Researcher: The target is TusD, a subunit of a bacterial sulfurtransferase complex.

Target sequence: MRLTILVQCPPQAYSDSLNALNFSAAALKRGHSIDKVFFYGDGVYTAGAQTAAAQDDKSVSELWQNFIEENSIDALVCISSATQRGIIDDERFSRTNTNNMTCLPCYRIAGLGELIDAYQQGHRLIQFH

Starting minibinder: SLSDEEKELIKIVREISALNGARVTVKLIGPGFVSIRFVTSKTDESKELAEKALEYAEKVVELADKQ

Predicted complex (target, then binder):
């Protein structure tokens, strides 16, 4: 299958987010392709440059970053969800207030149009809440 | 009211969920679009259940594509 993975669960929902990550890894291992991973709603916090300094193990955000980089995944962040939560691309949103969070470089901000295009191209959408 | 194809897909999803003790849920949203949820009590269960969830998603998508 050609997959697009939708992730709504935040990184703070560690088990749910880890399940989405491990599903995605299993899909690649089985020979499926992952065209896009699309983070929306609270899932956009996964892409934020957040500190996990209090954890002994890697945060699920770090696990997602490693997965995305290692597999050259096209990782998207919903623009409306990101804007609503103060998550910005420095190059595009540098005029903002002091509470904004920068997306990690492996992510790009995008609209629902890219998701709709993937679906219309016959990609299989797999959603995790 | 649901089409005959939609009723059959719902029945298959229910059977898959029952076989897995309802720890993995696969819901057909539309053609080629599924929602997955699974509950883990430990992080090391996540990989095992992810492989099962993938098997179920493959079956659901395959049956939906025959429609």
């Amino acid at each position: 299958m050609r997959l697009t993975i939708l992730v709504q669960c935040p990184p703070q929902a560690y088990s749910d987010s880890l399940n989405a990550l491990n599903f995605s890894a299993a899909a690649l291992k089985r020979g499926h392709s992952i065209d896009k991973v699309f983070f929306y709603g609270d899932g956009v916090y996964t892409a934020g440059a957040q500190t996990a300094a209090a954890q002994d193990d890697k945060s699920v955000s770090e696990l997602w970053q490693n997965f995305i980089e290692e597999n050259s995944i096209d990782a998207l962040v919903c623009i409306s969800s990101a804007t609503q939560r103060g998550i910005i691309d420095d190059e595009r949103f540098s005029r903002t207030n002091t509470n904004n969070m920068t997306c990690l470089p492996c992510y790009r901000i995008a609209g629902l149009g890219e998701l709709i295009d993937a679906y219309q191209q016959g990609h299989r959408l797999i959603q995790f809440h | 009211s649901l089409s005959d194809e939609e009723k059959e897909l719902i029945k298959i999803v229910r059977e898959i969920s029952a076989l897995n003790g309802a720890r993995v849920t696969v819901k057909l949203i539309g053609p080629g679009f599924v929602s997955i949820r699974f509950v883990t009590s430990k992080t090391d269960e996540s990989k095992e259940l992810a492989e099962k969830a993938l098997e179920y998603a493959e079956k659901v998508v395959e049956l939906a594509d025959k429609q």

Modeller: Every structure and every change in binding described here is a prediction, not a measurement.

Researcher: The first trial swaps K to D at position 47, in the binder's second helix. What happens?

Modeller: Computed binding goes down. K47 rests against the target's N22, whereas D47 hydrogen-bonds to it. That bond may not make up for losing lysine's long side chain. The starting design remains the running best.

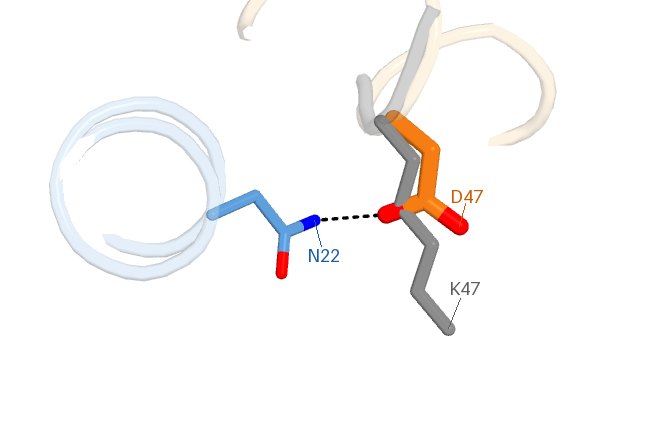
The K to D swap at position 47 beside N22, with the old side chain gray, the new one orange and target residues blue. Dashes in these pictures mark polar contacts in a single prediction; a bond that most other predictions lack is treated as absent in the text.

Researcher: And V to M at position 61, further along that helix?

Modeller: The modelled interface improves, and this becomes the running best. Both side chains touch the target's M1 and R124, so the longer, flexible methionine probably fills the same space more snugly.

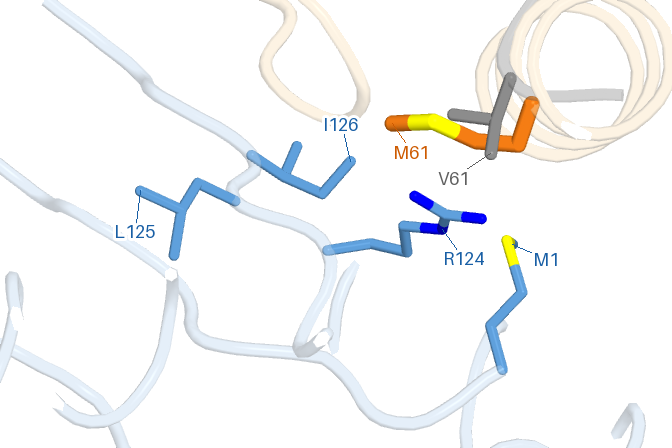
V to M at position 61, with the target's M1, R124, L125 and I126.

Researcher: What about L to F at position 54, in the same helix?

Modeller: It is predicted to be harmless, but brings no gain and is not kept. L54 lies against the target's F23, A26, A27, R30 and H32. The ring gives up A26 and reaches M1 and L3, so this largely hydrophobic patch seems to accept either shape.

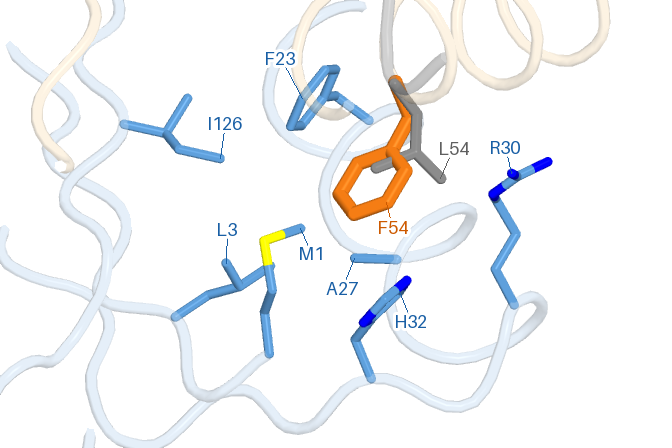
L to F at position 54, with target residues including L3, F23, A27 and R30.

Researcher: Suppose we combine S to T at position 35, S to E at position 46 and E to D at position 58.

Modeller: Predicted affinity decreases sharply, and the swaps are dropped. The complex can no longer be placed reliably, so the new contacts are unknown. Previously, binder S35 grazed the target's Q127 and H129, S46 hydrogen-bonded to N19 and N22, and E58 formed a salt bridge with R30. No single swap can be blamed.

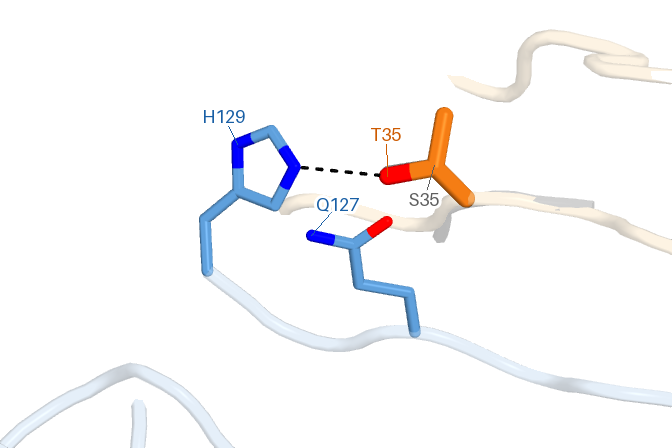
S to T at position 35, with the target's Q127 and H129.

Researcher: How about F to L at position 33 and F to Y at position 38, in the binder's second strand, plus E to A at position 55?

Modeller: Computed binding goes down a long way, so the running best stands. F33 touched the target's L6, L125 and Q127, while leucine reaches only L125. Y38 adds a hydrogen bond to the backbone of the target's N19, and position 55 only brushes R30 either way. Lost packing could contribute, but the effects are not separated here.

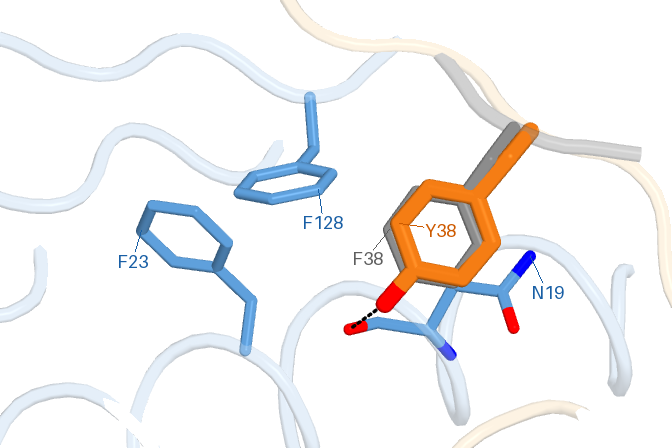
F to Y at position 38, with the target's N19, F23 and F128.

Researcher: What does S to E at position 35 do, on that strand?

Modeller: Predicted affinity is about unchanged, and serine stays. Glutamate turns a glancing contact into hydrogen bonds with the target's Q127 and H129. These may do little more than replace bonds to water.

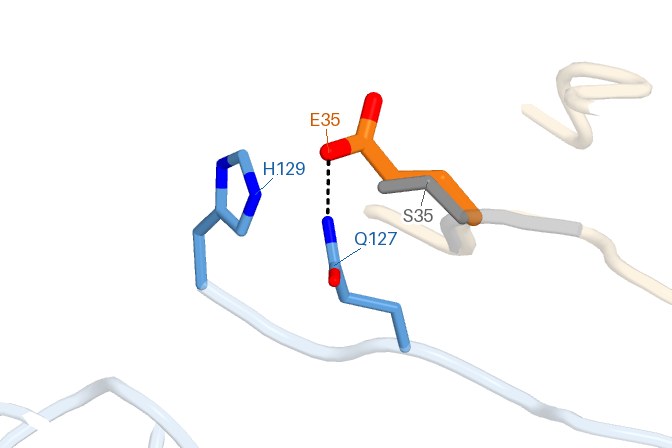
S to E at position 35, with the target's Q127 and H129.

Researcher: Take F to S at position 33, V to L at position 34 and S to A at position 46 together.

Modeller: The modelled interface deteriorates severely, and none is kept. Binder L34 preserves valine's backbone pairing with the target's L125 and Q127. However, S33 loses nearly all the ring's packing, and A46 has no hydroxyl for the target's N19 and N22. Either loss could matter.

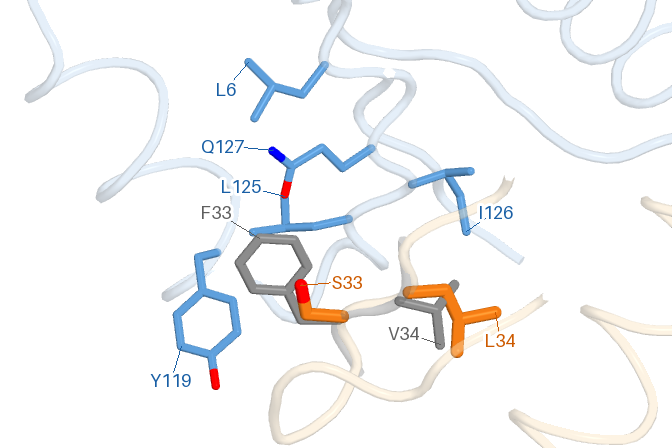
V to L at position 34 and F to S at position 33, with target residues including L6, L125, I126 and Q127.

Researcher: And S to Y at position 46, in the loop before the second helix?

Modeller: This is predicted to be very harmful, so serine stays. Tyrosine still touches the target's L18 but loses the hydrogen bonds to N19 and N22. Binder F38 also loses its backbone bond to N19, suggesting that the bulky ring pushes this region out of place.

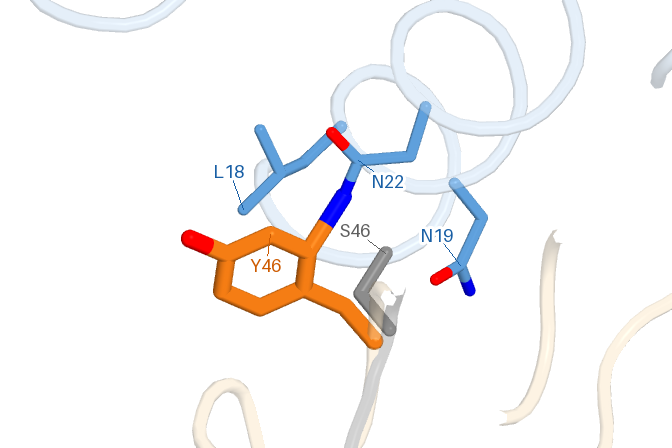
S to Y at position 46, with the target's L18, N19 and N22.

Researcher: What about G to L at position 32, in the loop entering the second strand?

Modeller: Predicted affinity decreases, and the swap is discarded. Leucine retains the backbone pairing with the target's L125 and adds contact with Y119, G122 and R124. Yet binder P31 loses its backbone bond to Y119, so the loop may need glycine's conformational freedom.

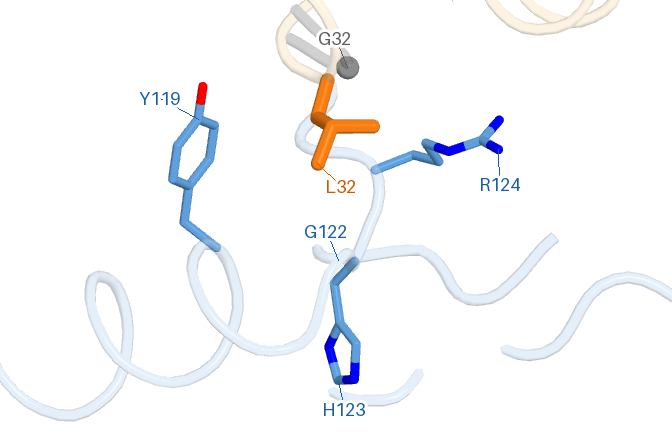
G to L at position 32, with the target's Y119, G122, H123 and R124.

Researcher: Next door, how does P to F at position 31 fare?

Modeller: Computed binding goes down, so proline stays. The ring leans on the target's Y119, but the backbone hydrogen bond to that residue disappears. Proline's rigidity probably helps position the loop for it.

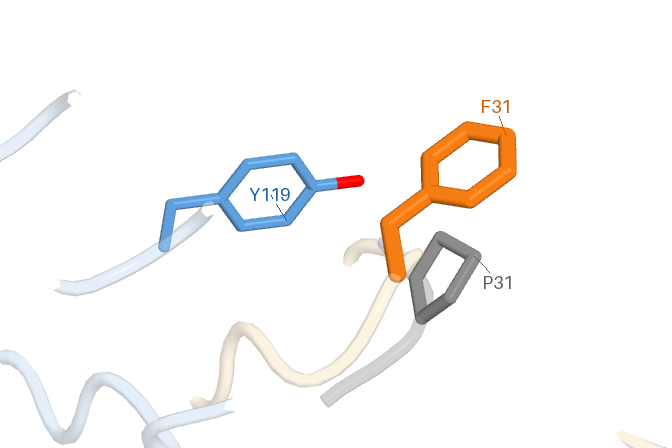
P to F at position 31, with the target's Y119.

Researcher: Back in the second helix, what about A to R at position 50?

Modeller: It is predicted to be strongly harmful and is dropped. A50 sits against the target's N22 and F23, and with arginine no dependable binding arrangement emerges. There is probably no room for such a long, charged side chain.

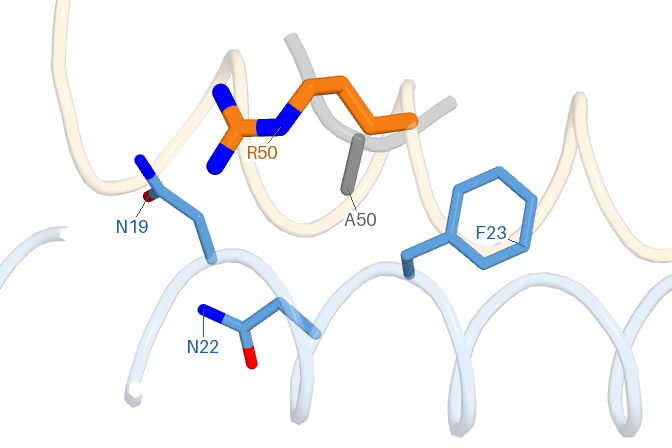
A to R at position 50, laid onto the earlier design's pose, with the target's N19, N22 and F23.

Researcher: And S to Q at position 35?

Modeller: Computed binding holds about level, and the running best is unchanged. Unlike serine, glutamine lies closely against the target's Q127 and H129 and hydrogen-bonds to both. As with glutamate, extra contacts here seem to buy little.

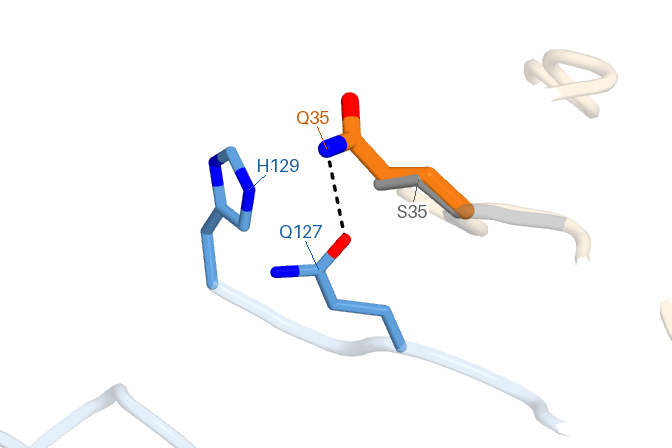
S to Q at position 35, with the target's Q127 and H129.

Researcher: What does F to Y at position 38 do by itself?

Modeller: The modelled interface deteriorates, so phenylalanine stays. Tyrosine keeps the contacts with the target's N19 and adds a bond to its backbone, but binder A50 loses touch with F23. Accommodating the hydroxyl may disturb nearby packing. The earlier combination containing this swap fell further, suggesting its other swaps added to the cost.

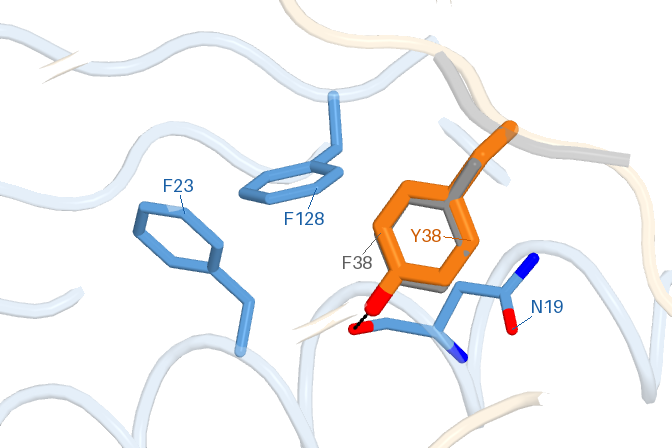
F to Y at position 38, with the target's N19, F23 and F128.

Researcher: How about I to V at position 36, on the same strand?

Modeller: Predicted affinity increases, giving a new running best. Valine keeps isoleucine's contacts with the target's F23, I126 and F128, and its backbone pairing with Q127. Binder F38 now reaches F23, while binder R37 and E51 form salt bridges with D16 and K29, respectively. The smaller side chain may let its neighbours settle better.

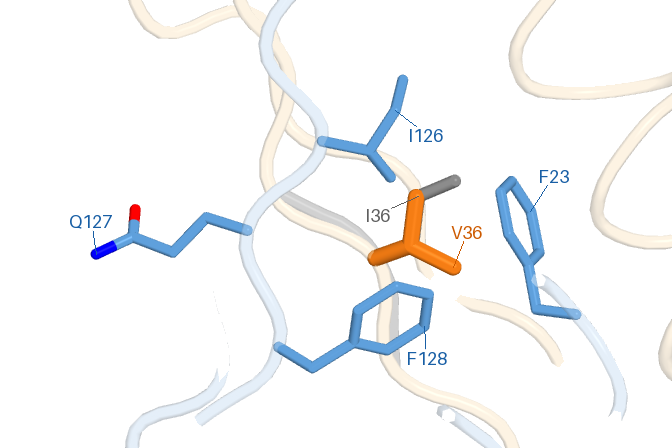
I to V at position 36, with the target's F23, I126, Q127 and F128.

Researcher: And F to D at position 33?

Modeller: Computed binding goes down steeply, and the swap is rejected. Aspartate hydrogen-bonds to the target's Y119 and the backbone of L125, but gives up the ring's contacts with L6 and Q127. Binder P31 and G32 also lose their backbone bonds to the target. A small, charged group seems poorly suited to this hydrophobic spot.

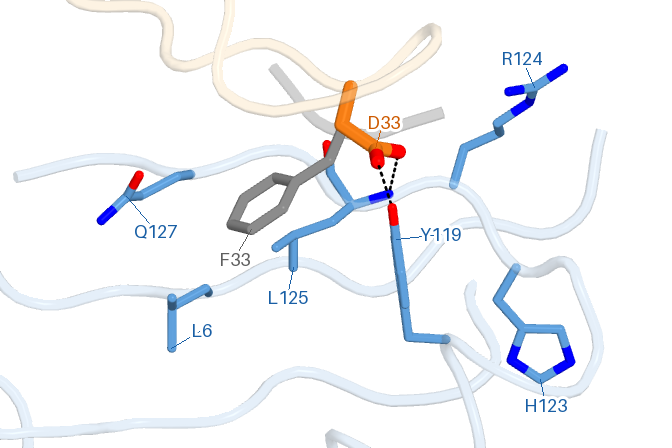
F to D at position 33, with target residues including L6, Y119, L125 and Q127.

Researcher: What if we combine R to E at position 37, E to A at position 45 and E to K at position 55?

Modeller: The combination is predicted to be helpful and becomes the running best. Binder A45 touches the target's L18, where glutamate had no lasting contact. E37 gives up the salt bridge with the target's D16, and position 55 still only grazes R30. Binder F38 gains F128 but loses its backbone bond to N19, and V36 loses F23 and I126. The new hydrophobic contacts may help, but no single swap can be credited.

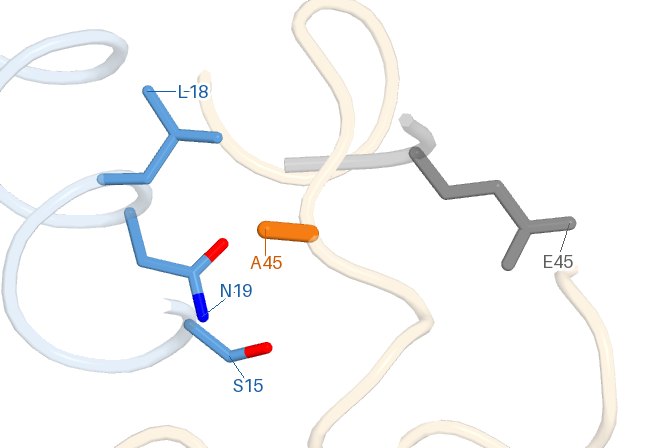
E to A at position 45, with the old binder laid onto the new pose, beside the target's S15, L18 and N19.

Researcher: And A to G at position 50?

Modeller: It is predicted to be harmless, with no gain, so alanine stays. Glycine only skims the target's N22, F23 and A26. Binder S46, E51 and L54 pick up contacts with N22, A26 and H32, respectively, perhaps offsetting the missing methyl group.

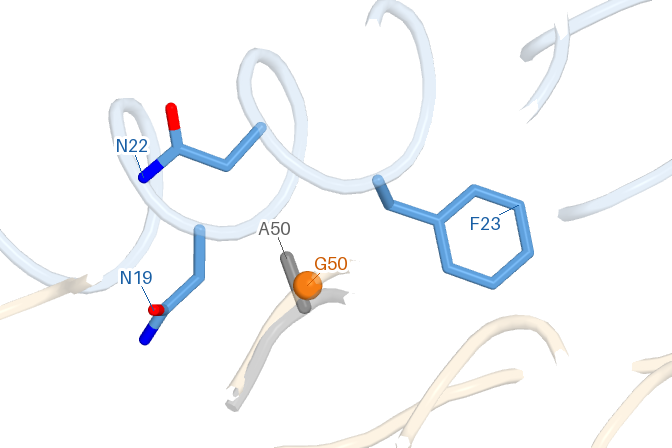
A to G at position 50, with the target's N19, N22 and F23.

Researcher: Which design is best overall?

Modeller: The one carrying V36, E37, A45, K55 and M61. Its predicted binding is far better than the starting design's, and its interface is modelled with confidence.

Final sequence: SLSDEEKELIKIVREISALNGARVTVKLIGPGFVSVEFVTSKTDASKELAEKALKYAEKVMELADKQ

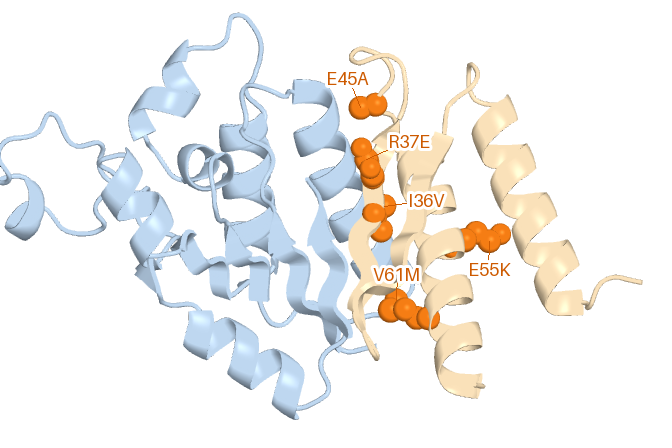
The whole final complex, with the target pale blue, the binder pale orange and side chains that differ from the start as orange spheres.

Researcher: What does this target want from a binder?

Modeller: The predictions favor a strand that pairs with the target's L125 to Q127 through binder positions 32, 34 and 36. It does best with proline at 31, glycine at 32, phenylalanine at 33 and 38, and valine at 36.

Alongside it, they favor a helix covering the target's F23, with a small residue at 50 and leucine or phenylalanine at 54. Methionine suits 61, against the target's M1, R124 and I126. Binder E51, E58 and D65 form modelled salt bridges with K29, R30 and R124, though their individual worth is untested.

The predictions argue against bulk at 32, 46 or 50, aspartate at 33 or 47, and a hydroxyl on the ring at 38. New side-chain hydrogen bonds repeatedly bring no computed gain, so a close fit that preserves the strand pairing looks more valuable.